# Shaping a nanobody against TsaE

The starting design is a 121-residue nanobody modelled against a helix and nearby strands and loops of the tRNA threonylcarbamoyladenosine biosynthesis protein TsaE from Bacteroidia. Every structure and effect on binding here comes from computation, not experiment.

Target: MGDGTVFALYGDMGVGKTTLIKAICKELGVEETVTSPTFAIVNEYSLPDGAPVYHFDCYRVEKLEELVDLGFEEYVYSDALCFIEWPELVEPLLPEGTVKVTIRGRDNGSRVVDINR

Starting design: QVQLVESGGRLVQTGGSLRLSCAASGDTFGLLFMGWFRQAPGKEREFVAAINWFNGRTYYADSVAGRFTISRDNAKNTVALQMNSLKPEDTAIYYCAASAITSEASVTRYWGQGTQVTVSS

Predicted complex (target, then binder):
């Protein structure tokens, strides 16, 4: 039972992290197109009541200072729903209660998801 | 897999109150929403109320707003629907529903078996 609003998604390129974020956002009523934020590091979407959803892609981030300068902590402590792809570098900044979602591919093409808090 | 078990449906008179409960079990770590739908005879299943599992926000169909309240038990994966000022048109089978992230990295809805609410004139 999770009161956390921050999701850190782990897994190899192409394993389905962005696809899962899309499915979650669709189920929650987000109408914007959900794509990985390749250039801006963060995209913002809206829930039906106007509450923000933040979607980070940290794949291209080389130094933690880039995220600090972006104000990453303001996002993850804002009570907004946050999805973070490639969270390894940013782990020191993650709040307690961050939901860790690991997606692994299997030999038969299926996927396994582990969800930890 | 998430399993949902509803309880509390019964016969009540117009103007009365009733509380439904739903308990979720199984792989509940990935819950996104829990809520209620209902289906009257000869009609399609319709949304009643839901709660966002992450931030606790609640949502209601216009037909029940102000009369029904959905709530969450923080210690358990349980939601309740408090139904006040009941009307004959609230007569239906009430289904608990949950949306969840699956072990195969997708999102699926799960349904309970339903509990009958009958509101008599």
């Amino acid at each position: 039972m999770g009161d956390g609003t921050v999701f850190a998604l782990y897994g190899d390129m192409g394993v389905g992290k962005t696809t899962l974020i899309k499915a979650i956002c669709k189920e929650l009523g987000v109408e914007e197109t959900v794509t990985s934020p390749t250039f801006a590091i963060v995209n913002e979407y809206s829930l039906p009541d106007g509450a923000p959803v933040y979607h980070f892609d940290c794949y291209r981030v080389e130094k933690l200072e880039e995220l600090v300068d972006l104000g990453f902590e303001e996002y993850v402590y804002s009570d907004a729903l946050c999805f973070i792809e490639w969270p390894e570098l940013v782990e020191p900044l993650l709040p307690e209660g961050t939901v860790k979602v690991t997606i692994r591919g299997r030999d038969n093409g299926s996927r396994v998801v582990d969800i930890n808090r | 897999q998430v399993q949902l078990v509803e309880s509390g449906g019964r016969l009540v008179q117009t103007g009365g109150s009733l509380r439904l409960s739903c308990a979720a079990s199984g792989d509940t770590f990935g819950l996104l929403f829990m809520g209620w739908f209902r289906q009257a005879p000869g009609k399609e299943r319709e949304f009643v109320a839901a709660i966002n599992w992450f931030n606790g926000r609640t949502y209601y169909a216009d037909s029940v707003a102000g009369r029904f309240t959905i709530s969450r038990d923080n210690a358990k994966n349980t939601v309740a629907l408090q139904m006040n000022s009941l009307k004959p048109e609230d007569t239906a089978i009430y289904y608990c529903a949950a949306s969840a992230i699956t072990s195969e990295a997708s999102v699926t809805r799960y349904w309970g078996q339903g509990t009958q609410v009958t509101v008599s004139s």

Numbering is sequential along each chain, not by an antibody scheme. In the binder's CDR3, Ile101 rests against target Leu20, Ile24 and Ile115, while Ser99 and Arg109 engage target Glu27. In CDR2, Phe54 meets target Phe7, Leu28 and Leu81. Each step changes the parent sequence, meaning the best binder so far.

## Step 1

After changing arginine 57 to tyrosine and glutamate 104 to aspartate, does the nanobody bind more or less avidly?

Prediction: Less avidly, it seems. Binder Arg57 forms a salt bridge with target Asp49, whereas binder Glu104 only grazes the target. The variant cannot be placed reliably, but losing the charge pair may contribute.

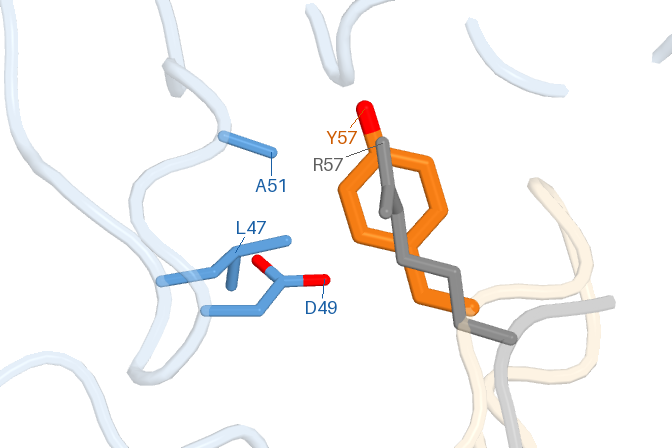
Arginine 57 to tyrosine, with the old side chain gray, the new one orange, and target Leu47, Asp49 and Ala51 blue. In every panel, a dashed line is a polar contact in that particular model; a bond that most other predictions lack is treated as absent in the text.

## Step 2

How do serine 99 to asparagine and serine 106 to asparagine affect the thermodynamic favourability of binding?

Prediction: It goes down sharply, leaving no dependable structure. Binder Ser99 hydrogen-bonds to target Glu27, and binder Ser106 brushes target Leu20. A longer amide may fit poorly at either position.

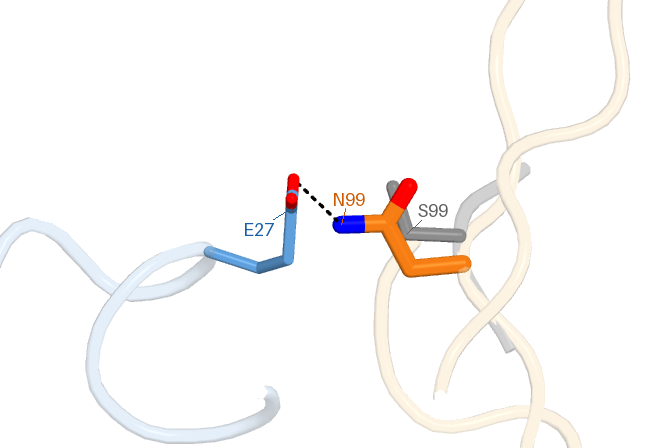
Serine 99 to asparagine, beside target Glu27.

## Step 3

If we change tryptophan 53 to leucine and phenylalanine 54 to glycine, does the binder hold on any differently?

Prediction: Yes, it loses much of its hold, and its placement becomes uncertain. Binder Trp53 only skims the target's N-terminus, so removing the Phe54 ring from its hydrophobic patch is a plausible, though unisolated, cause.

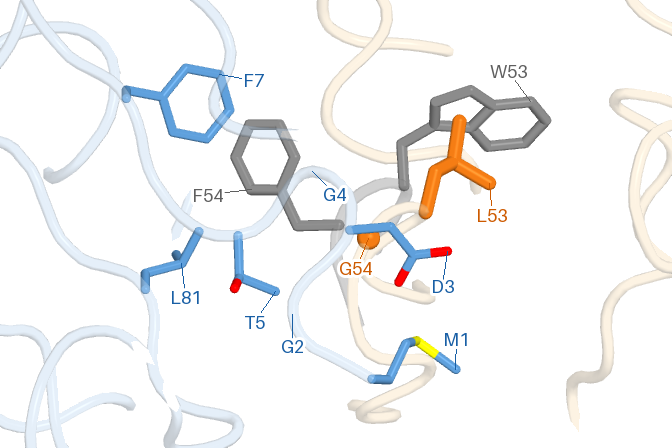
Tryptophan 53 to leucine and phenylalanine 54 to glycine, near target Met1, Phe7 and Leu81.

## Step 4

Does changing asparagine 52 to aspartate damage binding?

Prediction: It doesn't; binding improves, and the change joins the parent sequence. Binder Asn52 lightly touches target Leu28 and Leu47, while the aspartate has no consistent partner. Binder Leu32 also loses contact with target Glu27. These contacts do not explain the gain.

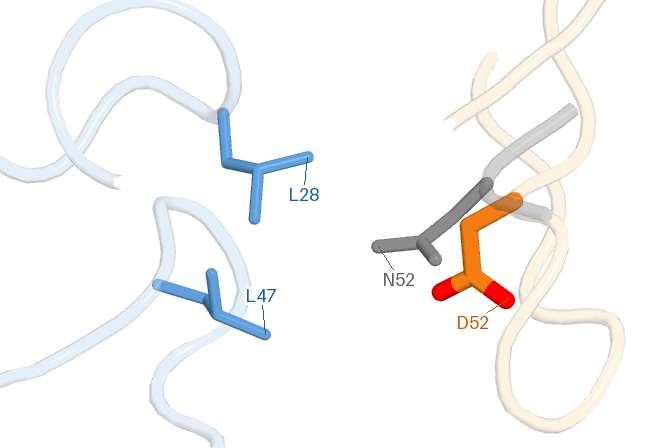
Asparagine 52 to aspartate, near target Leu28 and Leu47.

## Step 5

With serine 103 to alanine and serine 106 to threonine, would the binder lose grip?

Prediction: No, its grip stays about the same, and neither change is kept. Binder residue 103 still hydrogen-bonds to target Val113, backbone to backbone, which needs no hydroxyl. Binder Thr106 grazes target Leu20 just as serine does.

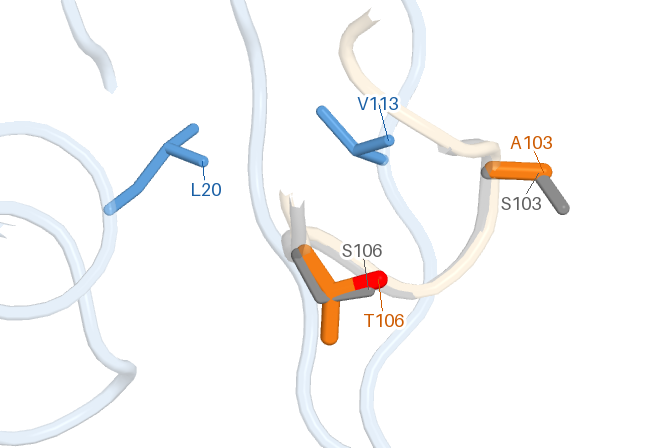
Serine 103 to alanine and serine 106 to threonine, with target Leu20 and Val113.

## Step 6

If the parent sequence acquires serine 99 to phenylalanine, which direction would binding move?

Prediction: Steeply downward, most likely, with no trustworthy bound arrangement. Phenylalanine cannot replace serine's hydrogen bond to target Glu27. Together with the asparagine variant, this suggests that the position needs a small polar side chain.

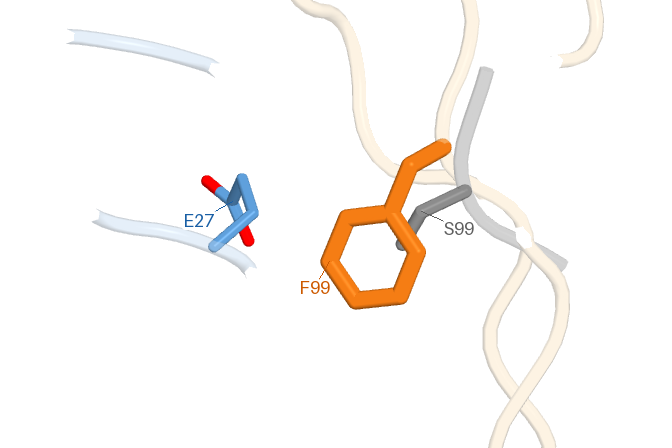
Serine 99 to phenylalanine, beside target Glu27.

## Step 7

After leucine 31 to valine and phenylalanine 54 to serine, is binding more or less avid?

Prediction: Far less avid, it seems, and the variant's position is unclear. Binder Leu31 hardly reaches target Arg117, but binder Phe54 nestles against target Thr5, Phe7, Leu28 and Leu81. Small, polar serine probably cannot cover that patch.

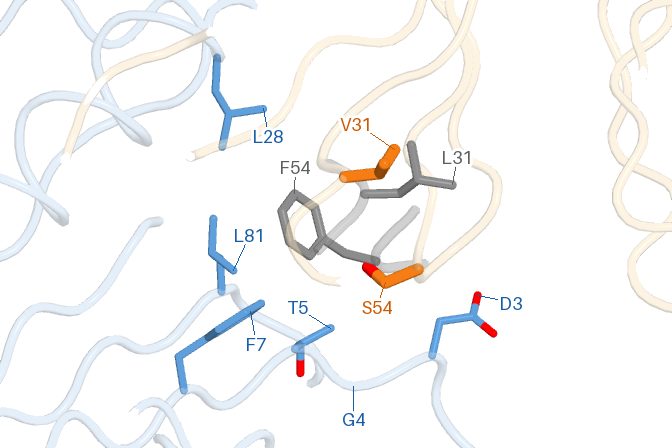
Leucine 31 to valine and phenylalanine 54 to serine, overlaid on the parent's pose near target Phe7, Leu28 and Leu81.

## Step 8

How do leucine 31 to tyrosine and serine 103 to valine affect the favourability of binding?

Prediction: It goes down. Binder Tyr31 finds no steady partner, and binder Val103 keeps the backbone bond to target Val113. Elsewhere, binder Tyr59 and Ile101 lose contact with target Asp49 and Ile115, respectively, so the added bulk may shift the fit.

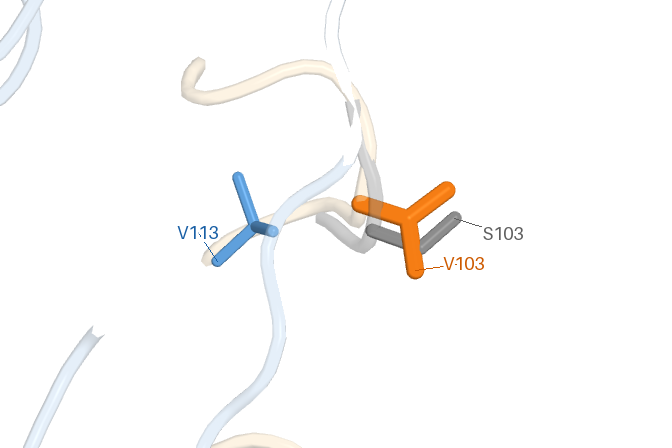
Serine 103 to valine, beside target Val113.

## Step 9

If we change leucine 32 to tryptophan and phenylalanine 54 to serine, does the binder hold on differently?

Prediction: Yes, it holds far less well, with no convincing placement. Tryptophan may crowd target Ile24, where binder Leu32 sits. Again a large loss accompanies removal of the Phe54 ring, though never as a lone change.

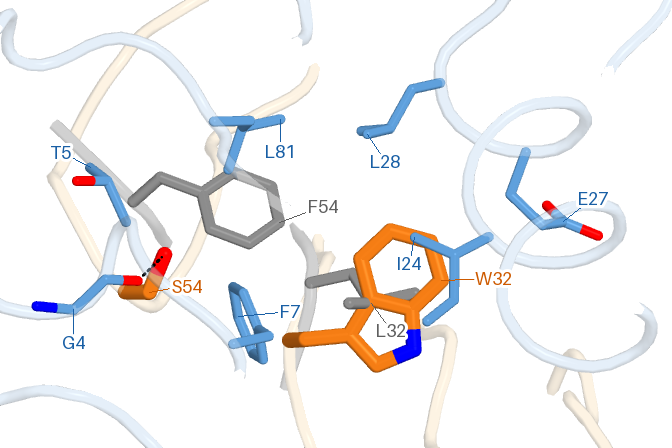
Leucine 32 to tryptophan and phenylalanine 54 to serine, near target Phe7, Ile24, Leu28 and Leu81.

## Step 10

Do phenylalanine 29 to leucine and phenylalanine 33 to glutamine damage binding?

Prediction: They don't; binding improves, and both are carried forward. Binder residue 29 trades a backbone hydrogen bond with target Arg117 for a faint touch on Ile115. Binder residue 33 stops leaning on target Glu27 and brushes Leu28. The lighter contacts leave the improvement unexplained.

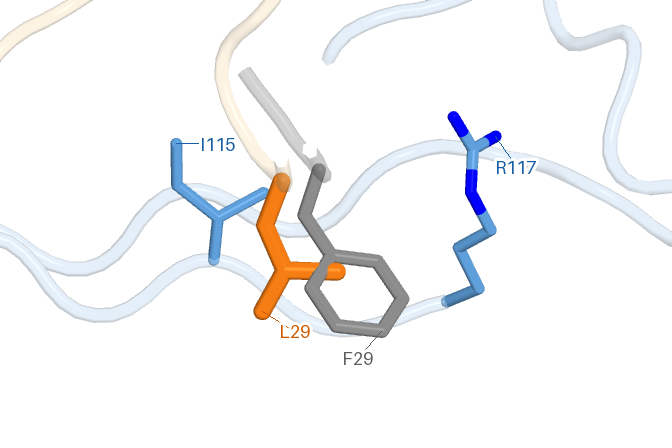
Phenylalanine 29 to leucine, near target Ile115 and Arg117.

## Step 11

Would changing isoleucine 101 to leucine cost the binder grip?

Prediction: Yes, its grip would loosen. Leucine keeps target Leu20 and Ile115 but exchanges Ile24 for Val101 and Val113. Binder Phe54 also leaves target Thr5, while binder Tyr59 gains target Pro48. Both side chains are hydrophobic and equal in size, so branching probably matters.

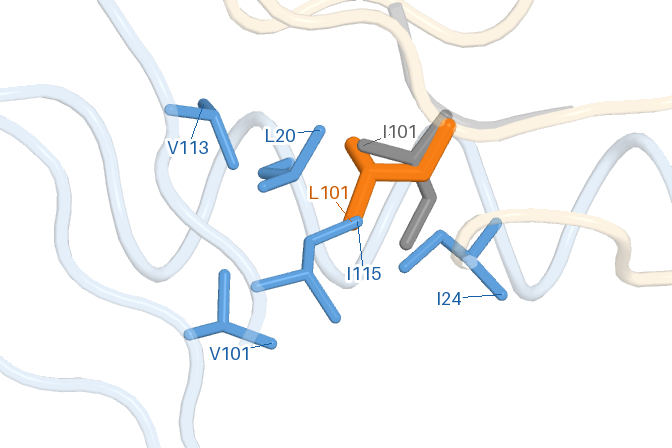
Isoleucine 101 to leucine, among target Leu20, Ile24, Val101, Val113 and Ile115.

## Step 12

If the parent sequence acquires leucine 29 to arginine and isoleucine 101 to methionine, where would binding move?

Prediction: Far downward, most likely, without a reliable structure. Flexible methionine may fit target Leu20, Ile24 and Ile115 less snugly than isoleucine, while arginine could bring unwelcome charge near target Ile115.

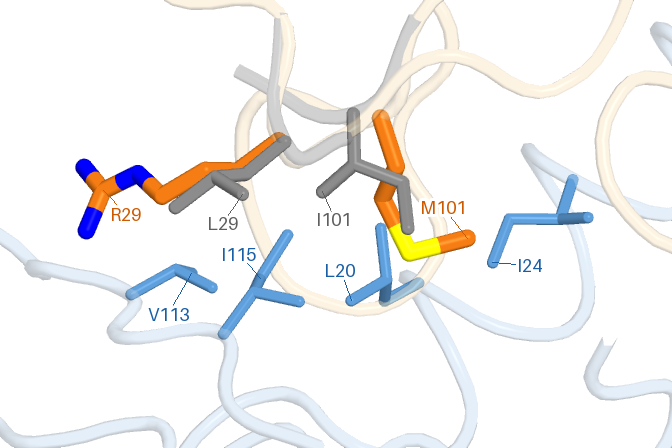
Leucine 29 to arginine and isoleucine 101 to methionine, overlaid on the parent's pose near target Leu20, Ile24 and Ile115.

## Step 13

After aspartate 52 to leucine and serine 106 to threonine, does the nanobody bind more or less avidly?

Prediction: More avidly, it seems, and both enter the parent sequence. Binder Asp52 now grazes target Leu28, and leucine also reaches Leu47. Binder residue 106 still skims target Leu20. Leucine may suit its nonpolar neighbours, but the contacts are faint and its effect is not isolated.

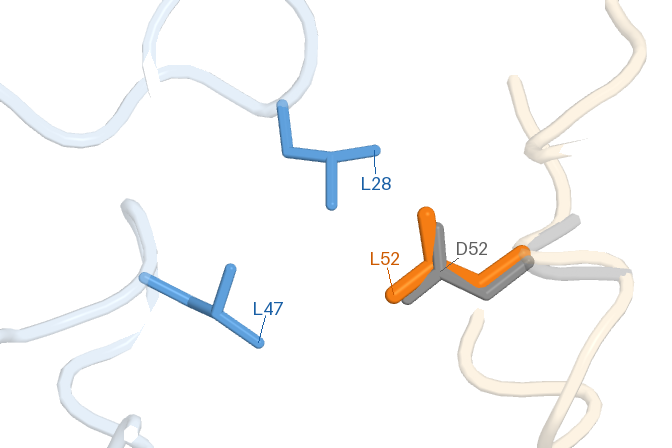
Aspartate 52 to leucine, near target Leu28 and Leu47.

## Step 14

What do tyrosine 59 to methionine and threonine 102 to methionine do to the favourability of binding?

Prediction: It goes down. Binder Tyr59 lies against target Asp49, which methionine scarcely reaches, and binder residue 102 stays marginal beside target Val113. A new contact between binder Asn55 and target Thr5 apparently does not compensate.

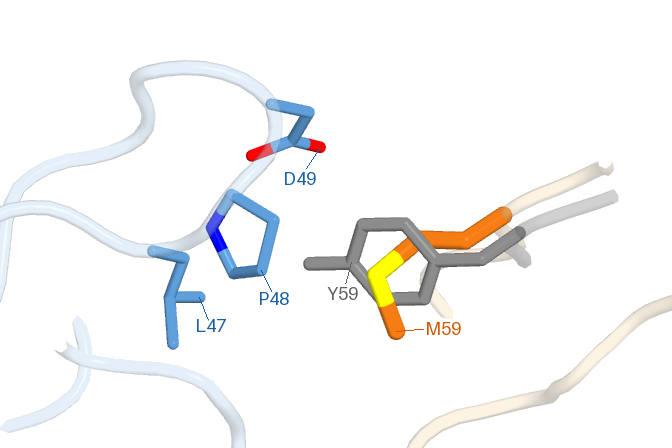
Tyrosine 59 to methionine, near target Leu47, Pro48 and Asp49.

## Step 15

If we change arginine 109 to tyrosine, does the binder hold on any differently?

Prediction: Yes, its hold weakens greatly. The salt bridge to target Glu27 gives way to a hydrogen bond and packing. Binder Gln33 also gains a hydrogen bond there but leaves target Leu28. Neutral partners seem a poor substitute for this positive charge.

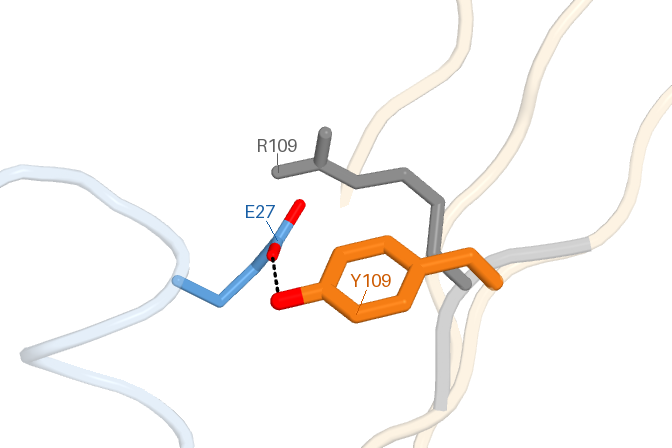
Arginine 109 to tyrosine, beside target Glu27.

## Step 16

Do tryptophan 53 to histidine and arginine 57 to histidine damage binding?

Prediction: They don't; binding is about stable, and the parent sequence stands. Binder residue 53 remains peripheral, while His57 replaces the salt bridge to target Asp49 with a hydrogen bond. That bond, plus new packing of binder Arg109 against target Glu27, may offset the loss.

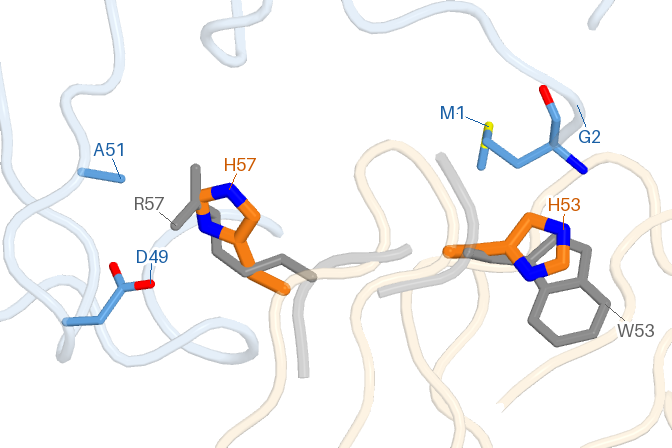
Tryptophan 53 to histidine and arginine 57 to histidine, with target Met1, Gly2, Asp49 and Ala51.

## Step 17

With glutamine 33 to lysine and leucine 52 to arginine, would the binder lose grip?

Prediction: Yes, its grip would loosen. Binder Lys33 keeps glutamine's hydrogen bond to the backbone of target Glu27 and adds a salt bridge, but leaves target Leu28. Binder Arg52 presses on target Leu47 and pairs with Asp49. Both acids already have positive partners, so further charges may not repay the cost of shedding water.

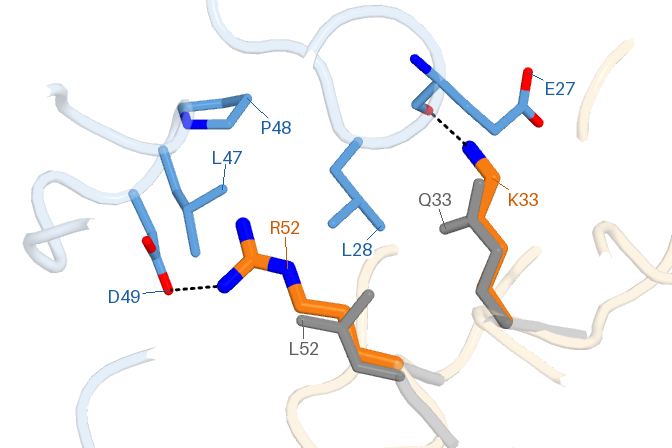
Glutamine 33 to lysine and leucine 52 to arginine, near target Glu27, Leu28, Leu47 and Asp49.

## What does this target want from a binder?

The best design comes from step 13 and is predicted to bind far better than the start. Its net changes are phenylalanine 29 to leucine, phenylalanine 33 to glutamine, asparagine 52 to leucine and serine 106 to threonine.

Final design: QVQLVESGGRLVQTGGSLRLSCAASGDTLGLLQMGWFRQAPGKEREFVAAILWFNGRTYYADSVAGRFTISRDNAKNTVALQMNSLKPEDTAIYYCAASAITSEATVTRYWGQGTQVTVSS

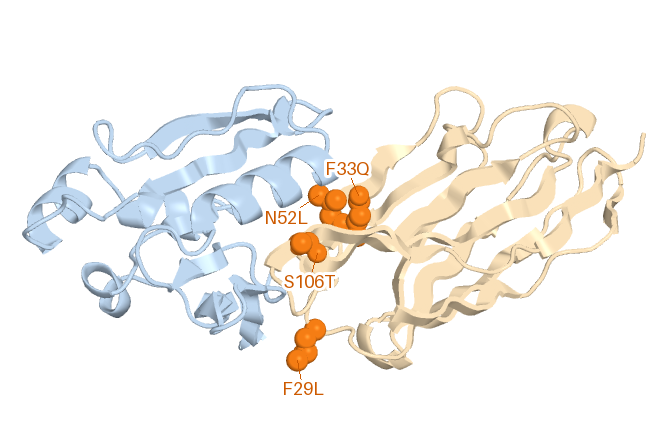
The final complex, with the target pale blue, the binder pale orange and side chains that differ from the start as orange spheres.

The predictions favor hydrophobic anchors on the binder: Phe54 against target Leu28 and Leu81, and Ile101 against target Leu20, Ile24 and Ile115, with binder Leu32 and Val107 also covering the helix. Target Glu27 is best served by the binder's small Ser99 and positive Arg109. Target Asp49 suits binder Tyr59 alongside arginine or possibly histidine at 57. Binder position 103 bonds through its backbone and appears to accept serine or alanine.

The modelled gains come from changes around these anchors. The predictions argue against enlarging binder residue 99, shrinking 54, reshaping 101, neutralizing 109, or adding positive charges at 33 and 52 together.